# Designing an antibody Fv against a RelE/ParE family toxin

The site on this type II toxin-antitoxin system RelE/ParE family toxin from Spiribacter poses a problem of mixed chemistry. Its helices present aromatic and polar side chains, histidines line the neighbouring strands and loops, and one loop sets a glutamate directly beside an arginine. A binder must cover the rings while accommodating both charges.

Target sequence: MVDIVPWRNAEADLLAIARYTDSAWGEAQRIRYLQQIETTASELARGEGIYRQRDDLYPGVRVRMAGHHYVFCLPQHSGPALILAILHERMDLIAKLNERLD

Starting Fv: VH: EVQLVESGPALVKPTQTLTLTCSFSGFSLTTGGIRMSWIRQPPGKALEWLALIFDYAGETYITYSSSLKTRLTISKDTSKSQVVLTMTNMDPVDTATYYCARILSIPRESIYWFDLWGRGTLVTVSS VL: QPVLTQPPSASGTPGQRVTISCSGSSSNIGSHHVSWYQQVPGTAPKLLIYGNSQRPSGVPDRFSGSKSATSASLAISGLQSEDEADYYCAARDTSGGDEEVFGGGTKLTVL

This is the structural model for those sequences.
């Protein structure tokens, strides 16, 4: 089992997704969609399923689509994997992710 | 009743700037999952996508057709239920019917479509 | 040209089945969903199929869509005279910018 933790503004990403999904499709879909995103993040942290490794962004960063959003995960040698961002498919992913990385 | 209505000039001279307004009713851009788009169609020819605009997480996101992006500007006024397209340096080849369209999506899947189209407005560019 | 390729025309007689193809690439149909639009001459397009194969409410089940690899297909069974129209496929294209692309259109004639 690999724990995950949101990095910097990733928690705000989840809140924005919750509001967006609730407004578009209602509470039941919001609950299911957040569960889908959590599952995607956990699978990325464990290296399970199909995903892209984006070493060009930062060494070891894993990326996978969940519904309308890309999930960016950075596994760590020790401690929980970092969820760097959860970004809408139409965002400038490189620009937004660079704002999060030091 | 959900409606989209395009308005603007029917005739534009070469080099002029075209401004088109899409006025809509029966929905709000503050509702998540909604995007607005402009598409054009020269007489007897195929549909050509121009631009897309929507709000997400307190920000406005805009995408343009790469071949036309230097000539296009899209904006919205949520309080007036309007989306506006501006196209600079018009040329006779830009003669087309211009459509406003709404985009909807399905929860939890990366699927969306142009669900509602306006009737279109014909813009003729001639000297 | 990263545009979606459709045959320029198709034809059939009432009651027959007609198939309209849409060929793309890995950057559009190969990676993204396909939607289909019907345009009766002189009118705006209207949605027929979304999500590769889903029909919106009000579209008869004689319209069906499918996708395989980088190609999509619209099938019209039990062809009727009112099906005479132009048909367009559409998809997201991520080869350069992040764009929406339409096929060149297929004019369907019902004989």
């Amino acid at each position: 089992m690999v724990d995950i933790v949101p990095w910097r503004n990733a928690e705000a990403d989840l809140l924005a997704i919750a509001r967006y999904t609730d407004s578009a499709w209602g509470e039941a879909q919001r609950i299911r969609y957040l569960q889908q995103i959590e599952t995607t993040a956990s699978e990325l942290a464990r290296g399970e399923g199909i995903y892209r490794q984006r070493d060009d962004l930062y060494p070891g960063v894993r990326v996978r689509m969940a519904g309308h959003h890309y999930v960016f995960c950075l596994p760590q040698h020790s401690g929980p994997a970092l969820i760097l961002a959860i970004l809408h498919e139409r965002m400038d992913l490189i620009a937004k992710l660079n704002e999060r990385l030091d | 009743e959900v409606q989209l209505v395009e308005s603007g000039p029917a005739l534009v001279k070469p080099t002029q700037t075209l401004t088109l307004t899409c006025s809509f009713s029966g929905f709000s851009l503050t509702t998540g999952g909604i995007r607005m788009s402009w598409i054009r169609q020269p007489p007897g020819k195929a549909l050509e996508w121009l631009a897309l605009i929507f709000d997400y997480a307190g920000e406005t996101y805009i995408t343009y057709s790469s071949s036309l992006k230097t000539r296009l500007t899209i904006s919205k006024d949520t309080s007036k239920s309007q989306v506006v397209l501006t196209m600079t340096n018009m040329d006779p080849v830009d003669t087309a019917t211009y459509y406003c369209a709404r985009i909807l999506s399905i929860p939890r899947e990366s699927i969306y479509w142009f669900d509602l189209w306006g009737r279109g407005t014909l813009v003729t560019v001639s000297s | 040209q990263p545009v979606l390729t459709q045959p320029p025309s198709a034809s059939g007689t009432p009651g027959q089945r007609v198939t309209i193809s849409c060929s793309g690439s890995s950057s559009n149909i190969g990676s993204h969903h396909v939607s289909w639009y019907q345009q009766v001459p002189g009118t705006a397009p209207k949605l027929l199929i979304y999500g590769n194969s889903q029909r919106p409410s009000g579209v008869p089940d004689r319209f069906s869509g499918s996708k395989s690899a980088t190609s999509a297909s619209l099938a019209i069974s039990g062809l009727q005279s009112e099906d005479e129209a132009d048909y367009y496929c559409a998809a997201r294209d991520t080869s350069g910018g992040d764009e929406e692309v339409f096929g060149g259109g297929t004019k369907l004639t019902v004989l």

All structures and binding effects described here were computed, not measured. Numbering is sequential along each chain; H: and L: mark the binder's heavy and light chains, and target residues have no prefix. Each trial was compared with the parent sequence, the best design up to that point.

## Trial 1

H:Y56F/H:I106E was predicted to leave binding about the same, and the parent sequence stayed. In CDR-H2, H:Y56 had packed against Y20, H69, H88 and M91 and hydrogen-bonded to H69. Phenylalanine lost that bond and M91 but reached I17. Position H:106 in CDR-H3 kept its backbone bond to H68, which may explain why a charge was tolerated there.

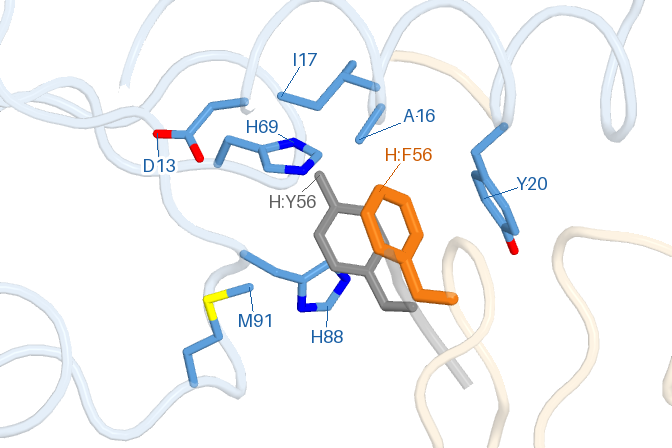
H:Y56F near I17, Y20, H69, H88 and M91, with the old side chain gray, the new one orange and target residues blue. In every panel, a dashed line is a polar contact in that particular model; the discussion ignores those that don't recur across predictions.

## Trial 2

The binder was altered by H:Y61F/L:R92H/L:D98Y. Its predicted grip loosened greatly, with no reliable pose. H:Y61 had rested on M91, while in CDR-L3, L:R92 formed a salt bridge with E89 and L:D98 with R90. Removing both complementary charges probably mattered more than losing the tyrosine hydroxyl.

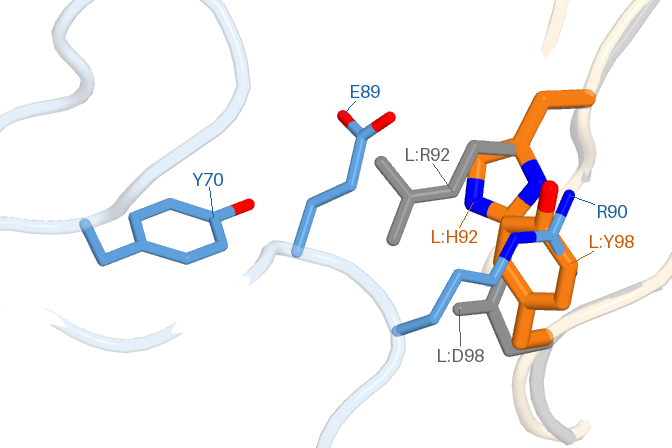
L:D98Y and L:R92H laid onto the earlier design's pose, beside E89 and R90.

## Trial 3

For the H:T31A/H:S105Q/H:R108Q variant, the interface was predicted to bind better, and it became the parent sequence. In CDR-H1, H:T31 had only grazed S23, whereas H:A31 made backbone hydrogen bonds to S23 and A24; H:G32 lost its bond to S23. H:Q105 traded a backbone bond to W25 for packing on W25 and H68 and a hydrogen bond to H68. H:Q108 kept only the arginine's backbone bond to Q36, but no longer put a positive charge near R32. Any of these changes could have helped.

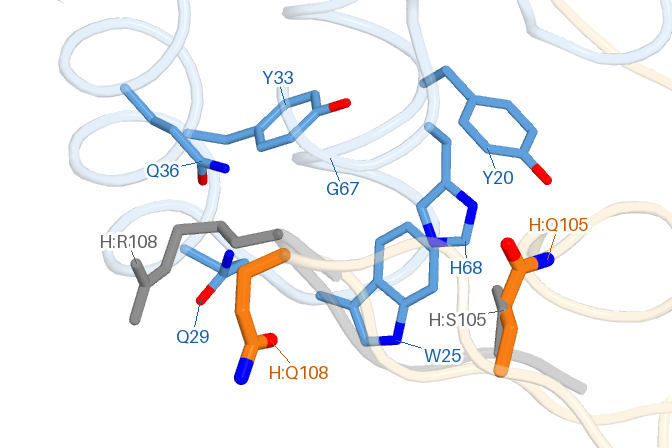
H:R108Q and H:S105Q among W25, Q29, Y33, Q36 and H68.

## Trial 4

H:G32I/H:Q105T/L:D98E was predicted to make binding far worse, and no dependable pose emerged. H:G32 had lain close to Y20 and A24, where isoleucine may not fit. Threonine probably lacked the reach of H:Q105 toward H68, and glutamate lengthened the acid paired with R90.

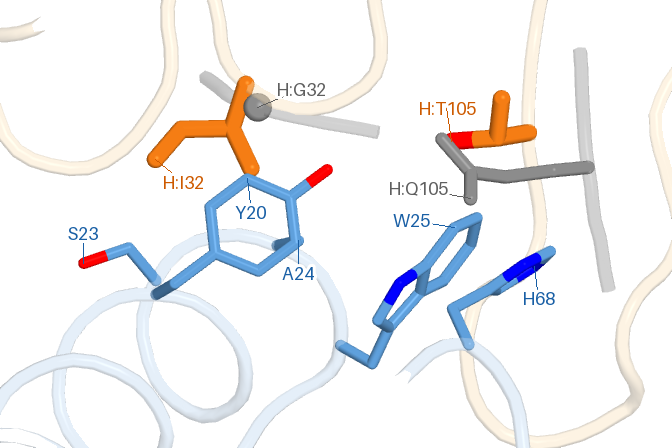
H:G32I and H:Q105T near Y20, A24, W25 and H68.

## Trial 5

The parent sequence received H:Y61M/H:S110K. Its modelled hold weakened sharply, leaving the placement uncertain. Methionine replaced the ring against M91. In CDR-H3, H:S110 had hydrogen-bonded to E89 and, through its backbone, to G67. Lysine complements E89 in charge but may have been too long for this space.

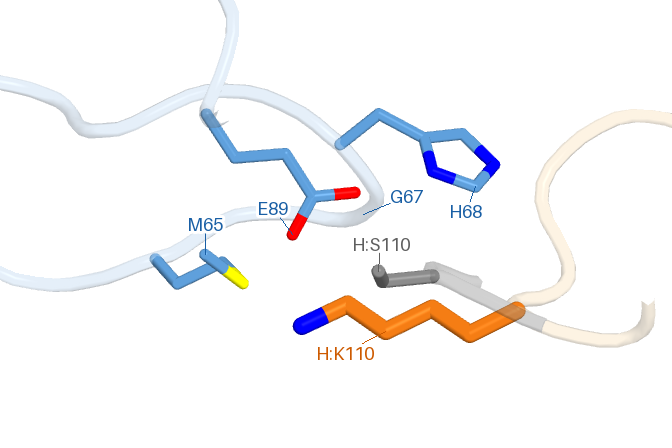
H:S110K beside M65, G67, H68 and E89.

## Trial 6

For H:F54S/L:D98Q, the predicted interface bound far worse and could not be placed with confidence. H:F54 in CDR-H2 had packed on H88 and R90. Serine removed that ring while glutamine neutralised the L:D98 salt bridge, so R90 probably lost both cover and charge compensation.

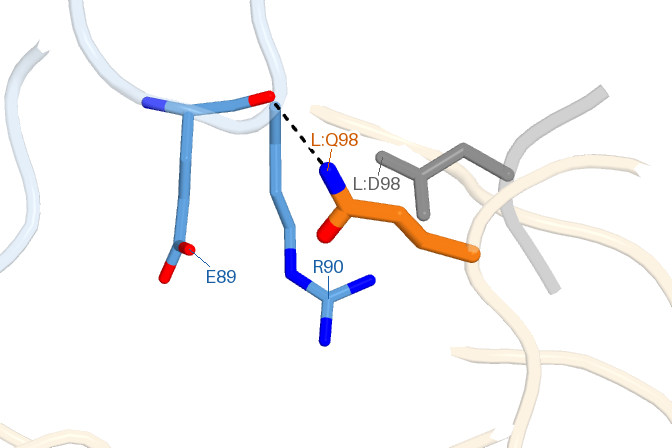
L:D98Q next to E89 and R90.

## Trial 7

H:G32I/H:F54Y/L:E100D made the computed binding much poorer, with no trustworthy pose. Besides adding bulk at H:32 again, it put a hydroxyl on the ring facing H88 and R90 and shortened another acid bridging to R90. The individual effects could not be separated.

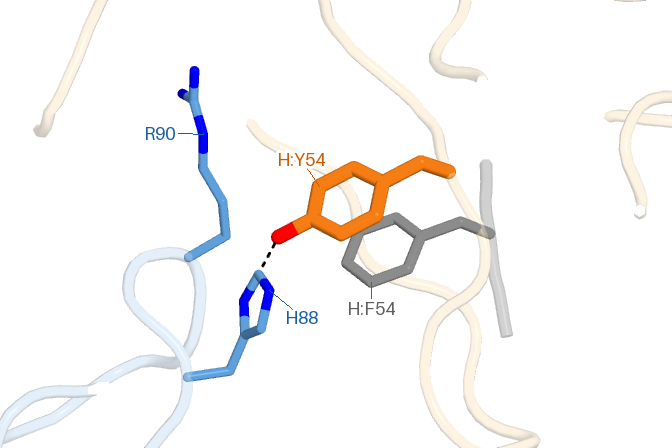
H:F54Y beside H88 and R90.

## Trial 8

The binder was changed by H:G33I/H:Y61F/H:I106Q. Its expected grip fell steeply, and the pose was unresolved. H:G33 and H:I106 had made backbone bonds to Y20 and H68 respectively, and H:Y61 had contacted M91. Since H:106 had already tolerated glutamate, crowding at the glycine or loss of the H:Y61 hydroxyl seemed likelier causes.

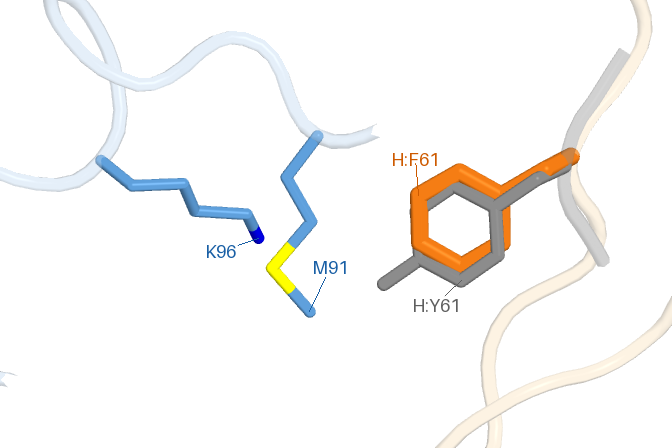
H:Y61F near M91 and K96.

## Trial 9

For the H:A31D/L:R92K variant, predicted binding was far worse, without a credible pose. Aspartate put a charge at the backbone contact with S23 and A24. L:R92 had packed on E89 and bonded to both its side chain and backbone, an arrangement that lysine may not reproduce despite its matching charge.

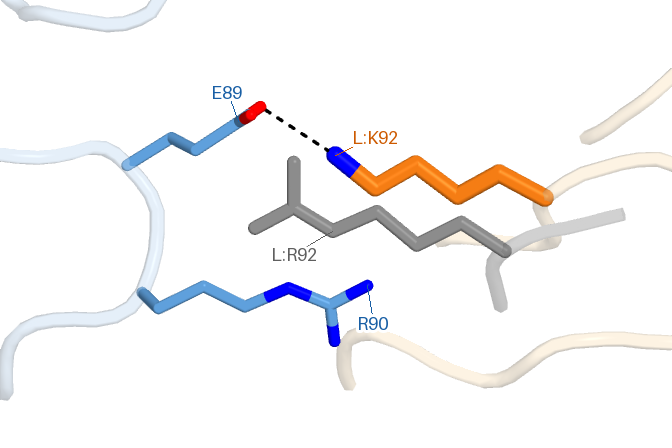
L:R92K beside E89 and R90.

## Trial 10

H:A31T/H:R35E/H:Q105S was predicted to improve binding and became the parent sequence. H:R35 in CDR-H1 had placed a like charge near R90; glutamate instead packed against R90 and formed a salt bridge, plausibly turning repulsion into attraction. H:T31 kept the backbone bonds, while H:S105 only brushed W25 and H68. Elsewhere, H:L52 gained packing on R90, H:Q108 engaged Y33 and Q36 further, and H:Y112 lost its bond to R90.

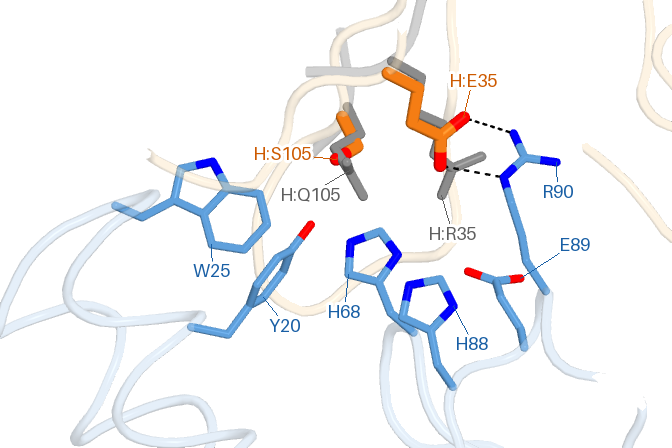
H:R35E and H:Q105S with W25, H68, E89 and R90.

## Trial 11

The binder was altered by H:E59D/H:I106Y/H:S110E. Its predicted grip loosened, so the parent sequence stayed. H:E59 in CDR-H2 had bridged to K96, but the shorter aspartate made no lasting contact. H:Y106 kept the backbone bond to H68. H:E110 packed on M65 and E89 but replaced serine's hydrogen bond to E89 with a probably repulsive charge.

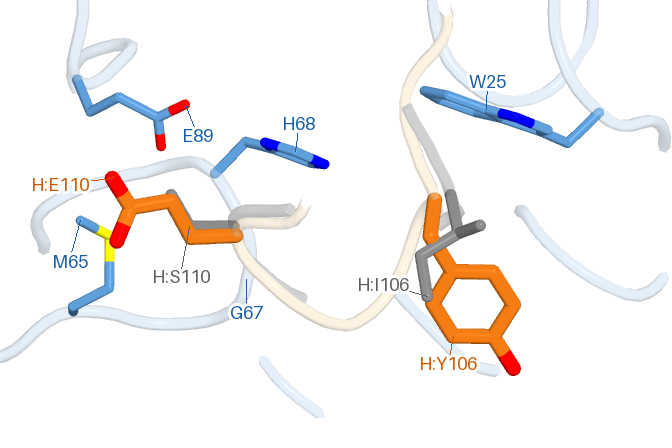
H:S110E and H:I106Y near M65, H68 and E89.

## Trial 12

For H:T30I/H:T31E, the modelled interface bound about as well as before, and the parent sequence was retained. Position H:30 skimmed S23 with either side chain, and H:E31 preserved the bonds to S23 and A24. Those bonds use the backbone, which probably explains the tolerance.

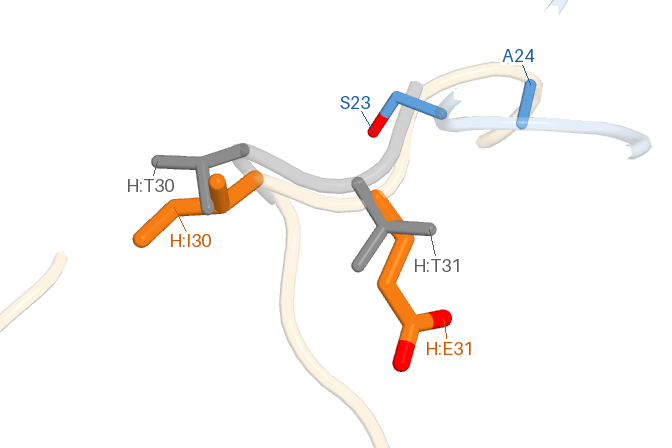
H:T31E and H:T30I beside S23 and A24.

## Trial 13

H:L52A/H:F54Y/H:E59D was predicted to weaken binding greatly and gave no convincing pose. All these mutations lay in CDR-H2. Alanine shortened the leucine resting on R90, tyrosine made the ring over H88 and R90 more polar, and aspartate shortened the partner of K96. Disturbed packing around R90 was one plausible cause.

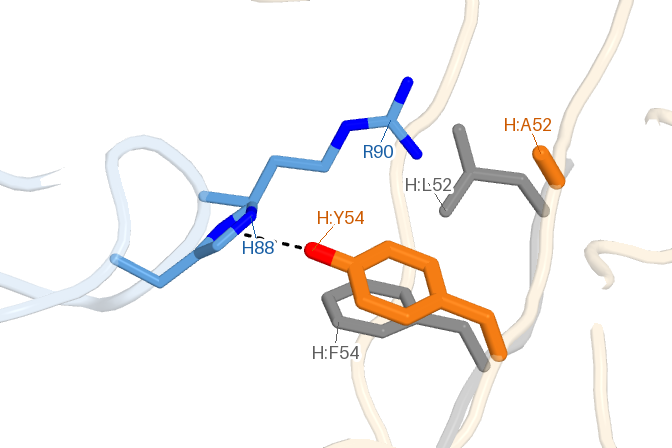
H:F54Y and H:L52A beside H88 and R90.

## Trial 14

The parent sequence received H:D55H/H:S110F/L:R92E. Its computed hold became far weaker, with no settled placement. H:D55 had only a glancing contact with Y20, but H:S110 and L:R92 both bonded to E89. Phenylalanine cannot donate serine's hydrogen bond, and glutamate would be expected to repel E89.

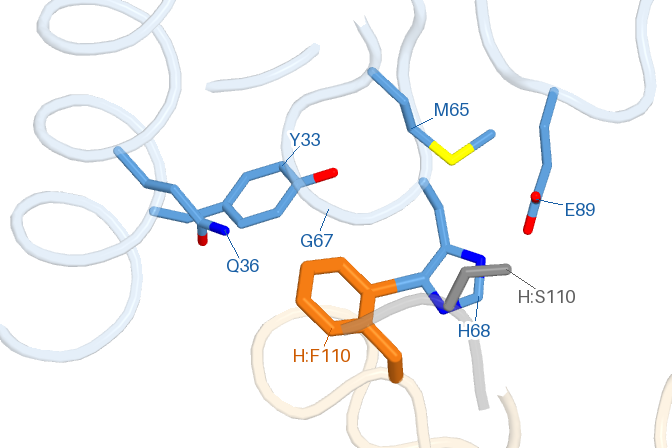
H:S110F near M65, G67, H68 and E89.

## Trial 15

For the H:Y56F/H:S110I variant, the interface was predicted to bind far worse, and its pose was unreliable. The mutations removed the hydroxyls that had bonded to H69 and E89 respectively. H:Y56F had been tolerated in trial 1, so suspicion fell on the branched, nonpolar H:I110, although the parent sequence had since changed.

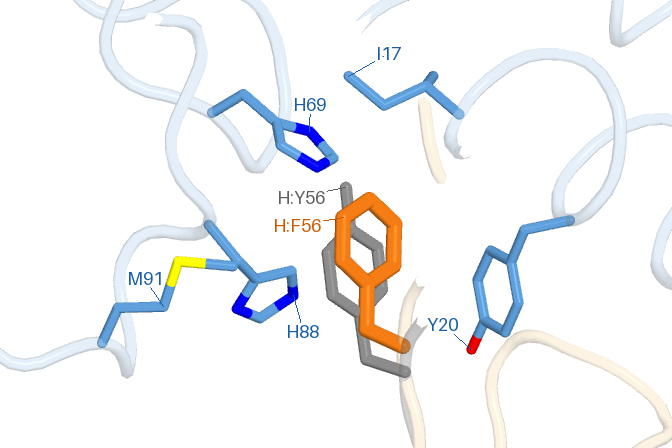
H:Y56F among I17, Y20, H69, H88 and M91.

## Trial 16

H:T31A/H:S105Q made predicted binding better and became the parent sequence. H:A31 kept the backbone bonds to S23 and A24. Where serine had made little contact, H:Q105 again packed on W25 and H68 and hydrogen-bonded to H68, the more visible explanation for the gain. H:Q108 picked up packing and a hydrogen bond at Q29 while losing packing on Q36. This design outperformed that of trial 3 and differed from it only by H:R35E, isolating that mutation's predicted benefit.

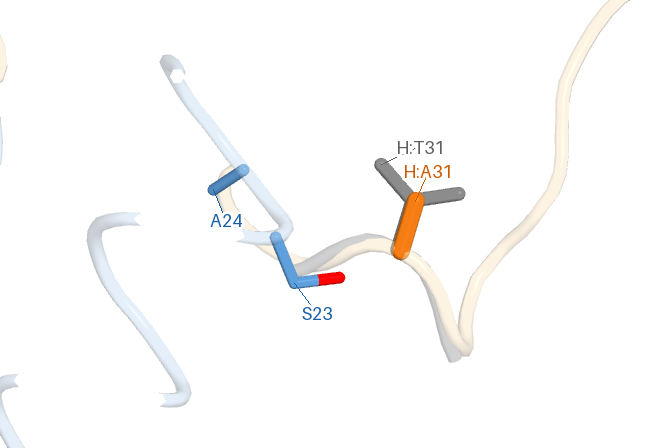
H:T31A beside S23 and A24.

## Trial 17

The binder was changed by H:L52K/H:Q105L/H:S110N. Its predicted grip slackened drastically, and no pose could be trusted. Lysine brought a positive charge to where H:L52 had packed on R90. Leucine could not make the H:Q105 hydrogen bond to H68, and asparagine enlarged the partner of E89. Each could have contributed.

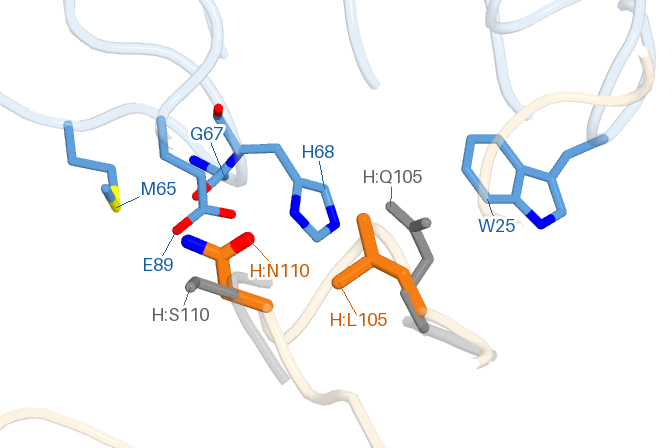
H:S110N and H:Q105L laid onto the earlier design's pose, near W25, H68 and E89.

## Trial 18

For H:G33V/H:D55F/H:Y56V, the modelled interface bound far worse, and the parent sequence stayed. H:V33 packed on Y20 in place of glycine's backbone bond, and H:F55 lost the aspartate's faint contact with Y20. H:V56 retained Y20 but lost H69, H88 and M91, suggesting that valine was too small to replace a ring. The H:A31 bonds to S23 and A24 also disappeared.

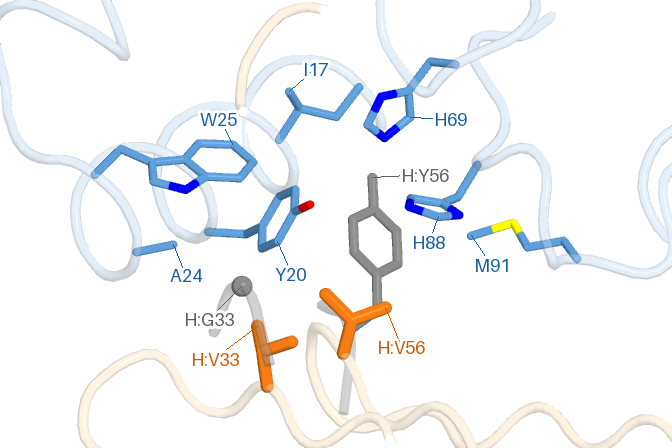
H:Y56V and H:G33V near Y20, H69, H88 and M91.

## The final design

The best design came from trial 16 and carried H:T31A/H:R35E/H:S105Q/H:R108Q. It was predicted to bind far better than the starting Fv, with a confidently modelled interface.

Final Fv: VH: EVQLVESGPALVKPTQTLTLTCSFSGFSLTAGGIEMSWIRQPPGKALEWLALIFDYAGETYITYSSSLKTRLTISKDTSKSQVVLTMTNMDPVDTATYYCARILQIPQESIYWFDLWGRGTLVTVSS VL: QPVLTQPPSASGTPGQRVTISCSGSSSNIGSHHVSWYQQVPGTAPKLLIYGNSQRPSGVPDRFSGSKSATSASLAISGLQSEDEADYYCAARDTSGGDEEVFGGGTKLTVL

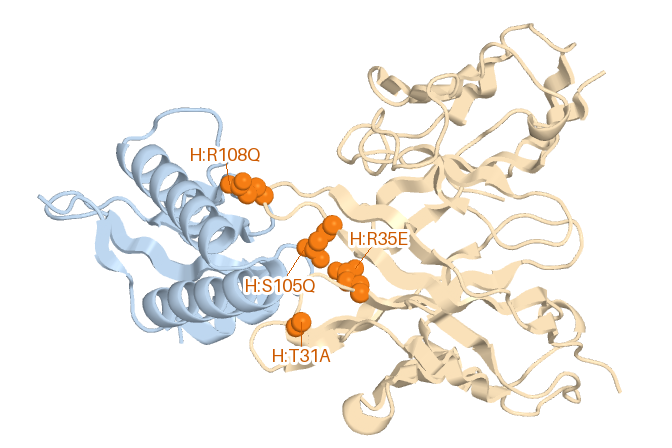
The final complex, with the target pale blue, the binder pale orange and side chains that differ from the start as orange spheres.

## What this target wants from a binder

The predictions favor surrounding R90 with acids at H:E35, L:D98 and L:E100 and with nonpolar packing from H:L52 and H:F54. Neighbouring E89 appears to want L:R92 and the small hydrogen-bond donor H:S110, with H:Y112 spanning H68, E89 and R90.

Elsewhere, they favor an aromatic ring at H:56 against Y20, H69, H88 and M91, and H:Y61 against M91. In CDR-H3, H:Q105 suits W25 and H68, H:P107 covers W25 and Q29, and neutral H:Q108 bonds to Q29 and Q36 without putting a like charge near R32. Positions H:31 and H:106 bond through the backbone and appear more tolerant of substitution.

The predictions argue against bulk at H:G32 and H:G33, larger side chains at H:110, acids facing E89, and replacing the acids or packing around R90. Because mutations were made in groups, most of these preferences remain inferences; H:R35E has the most direct support.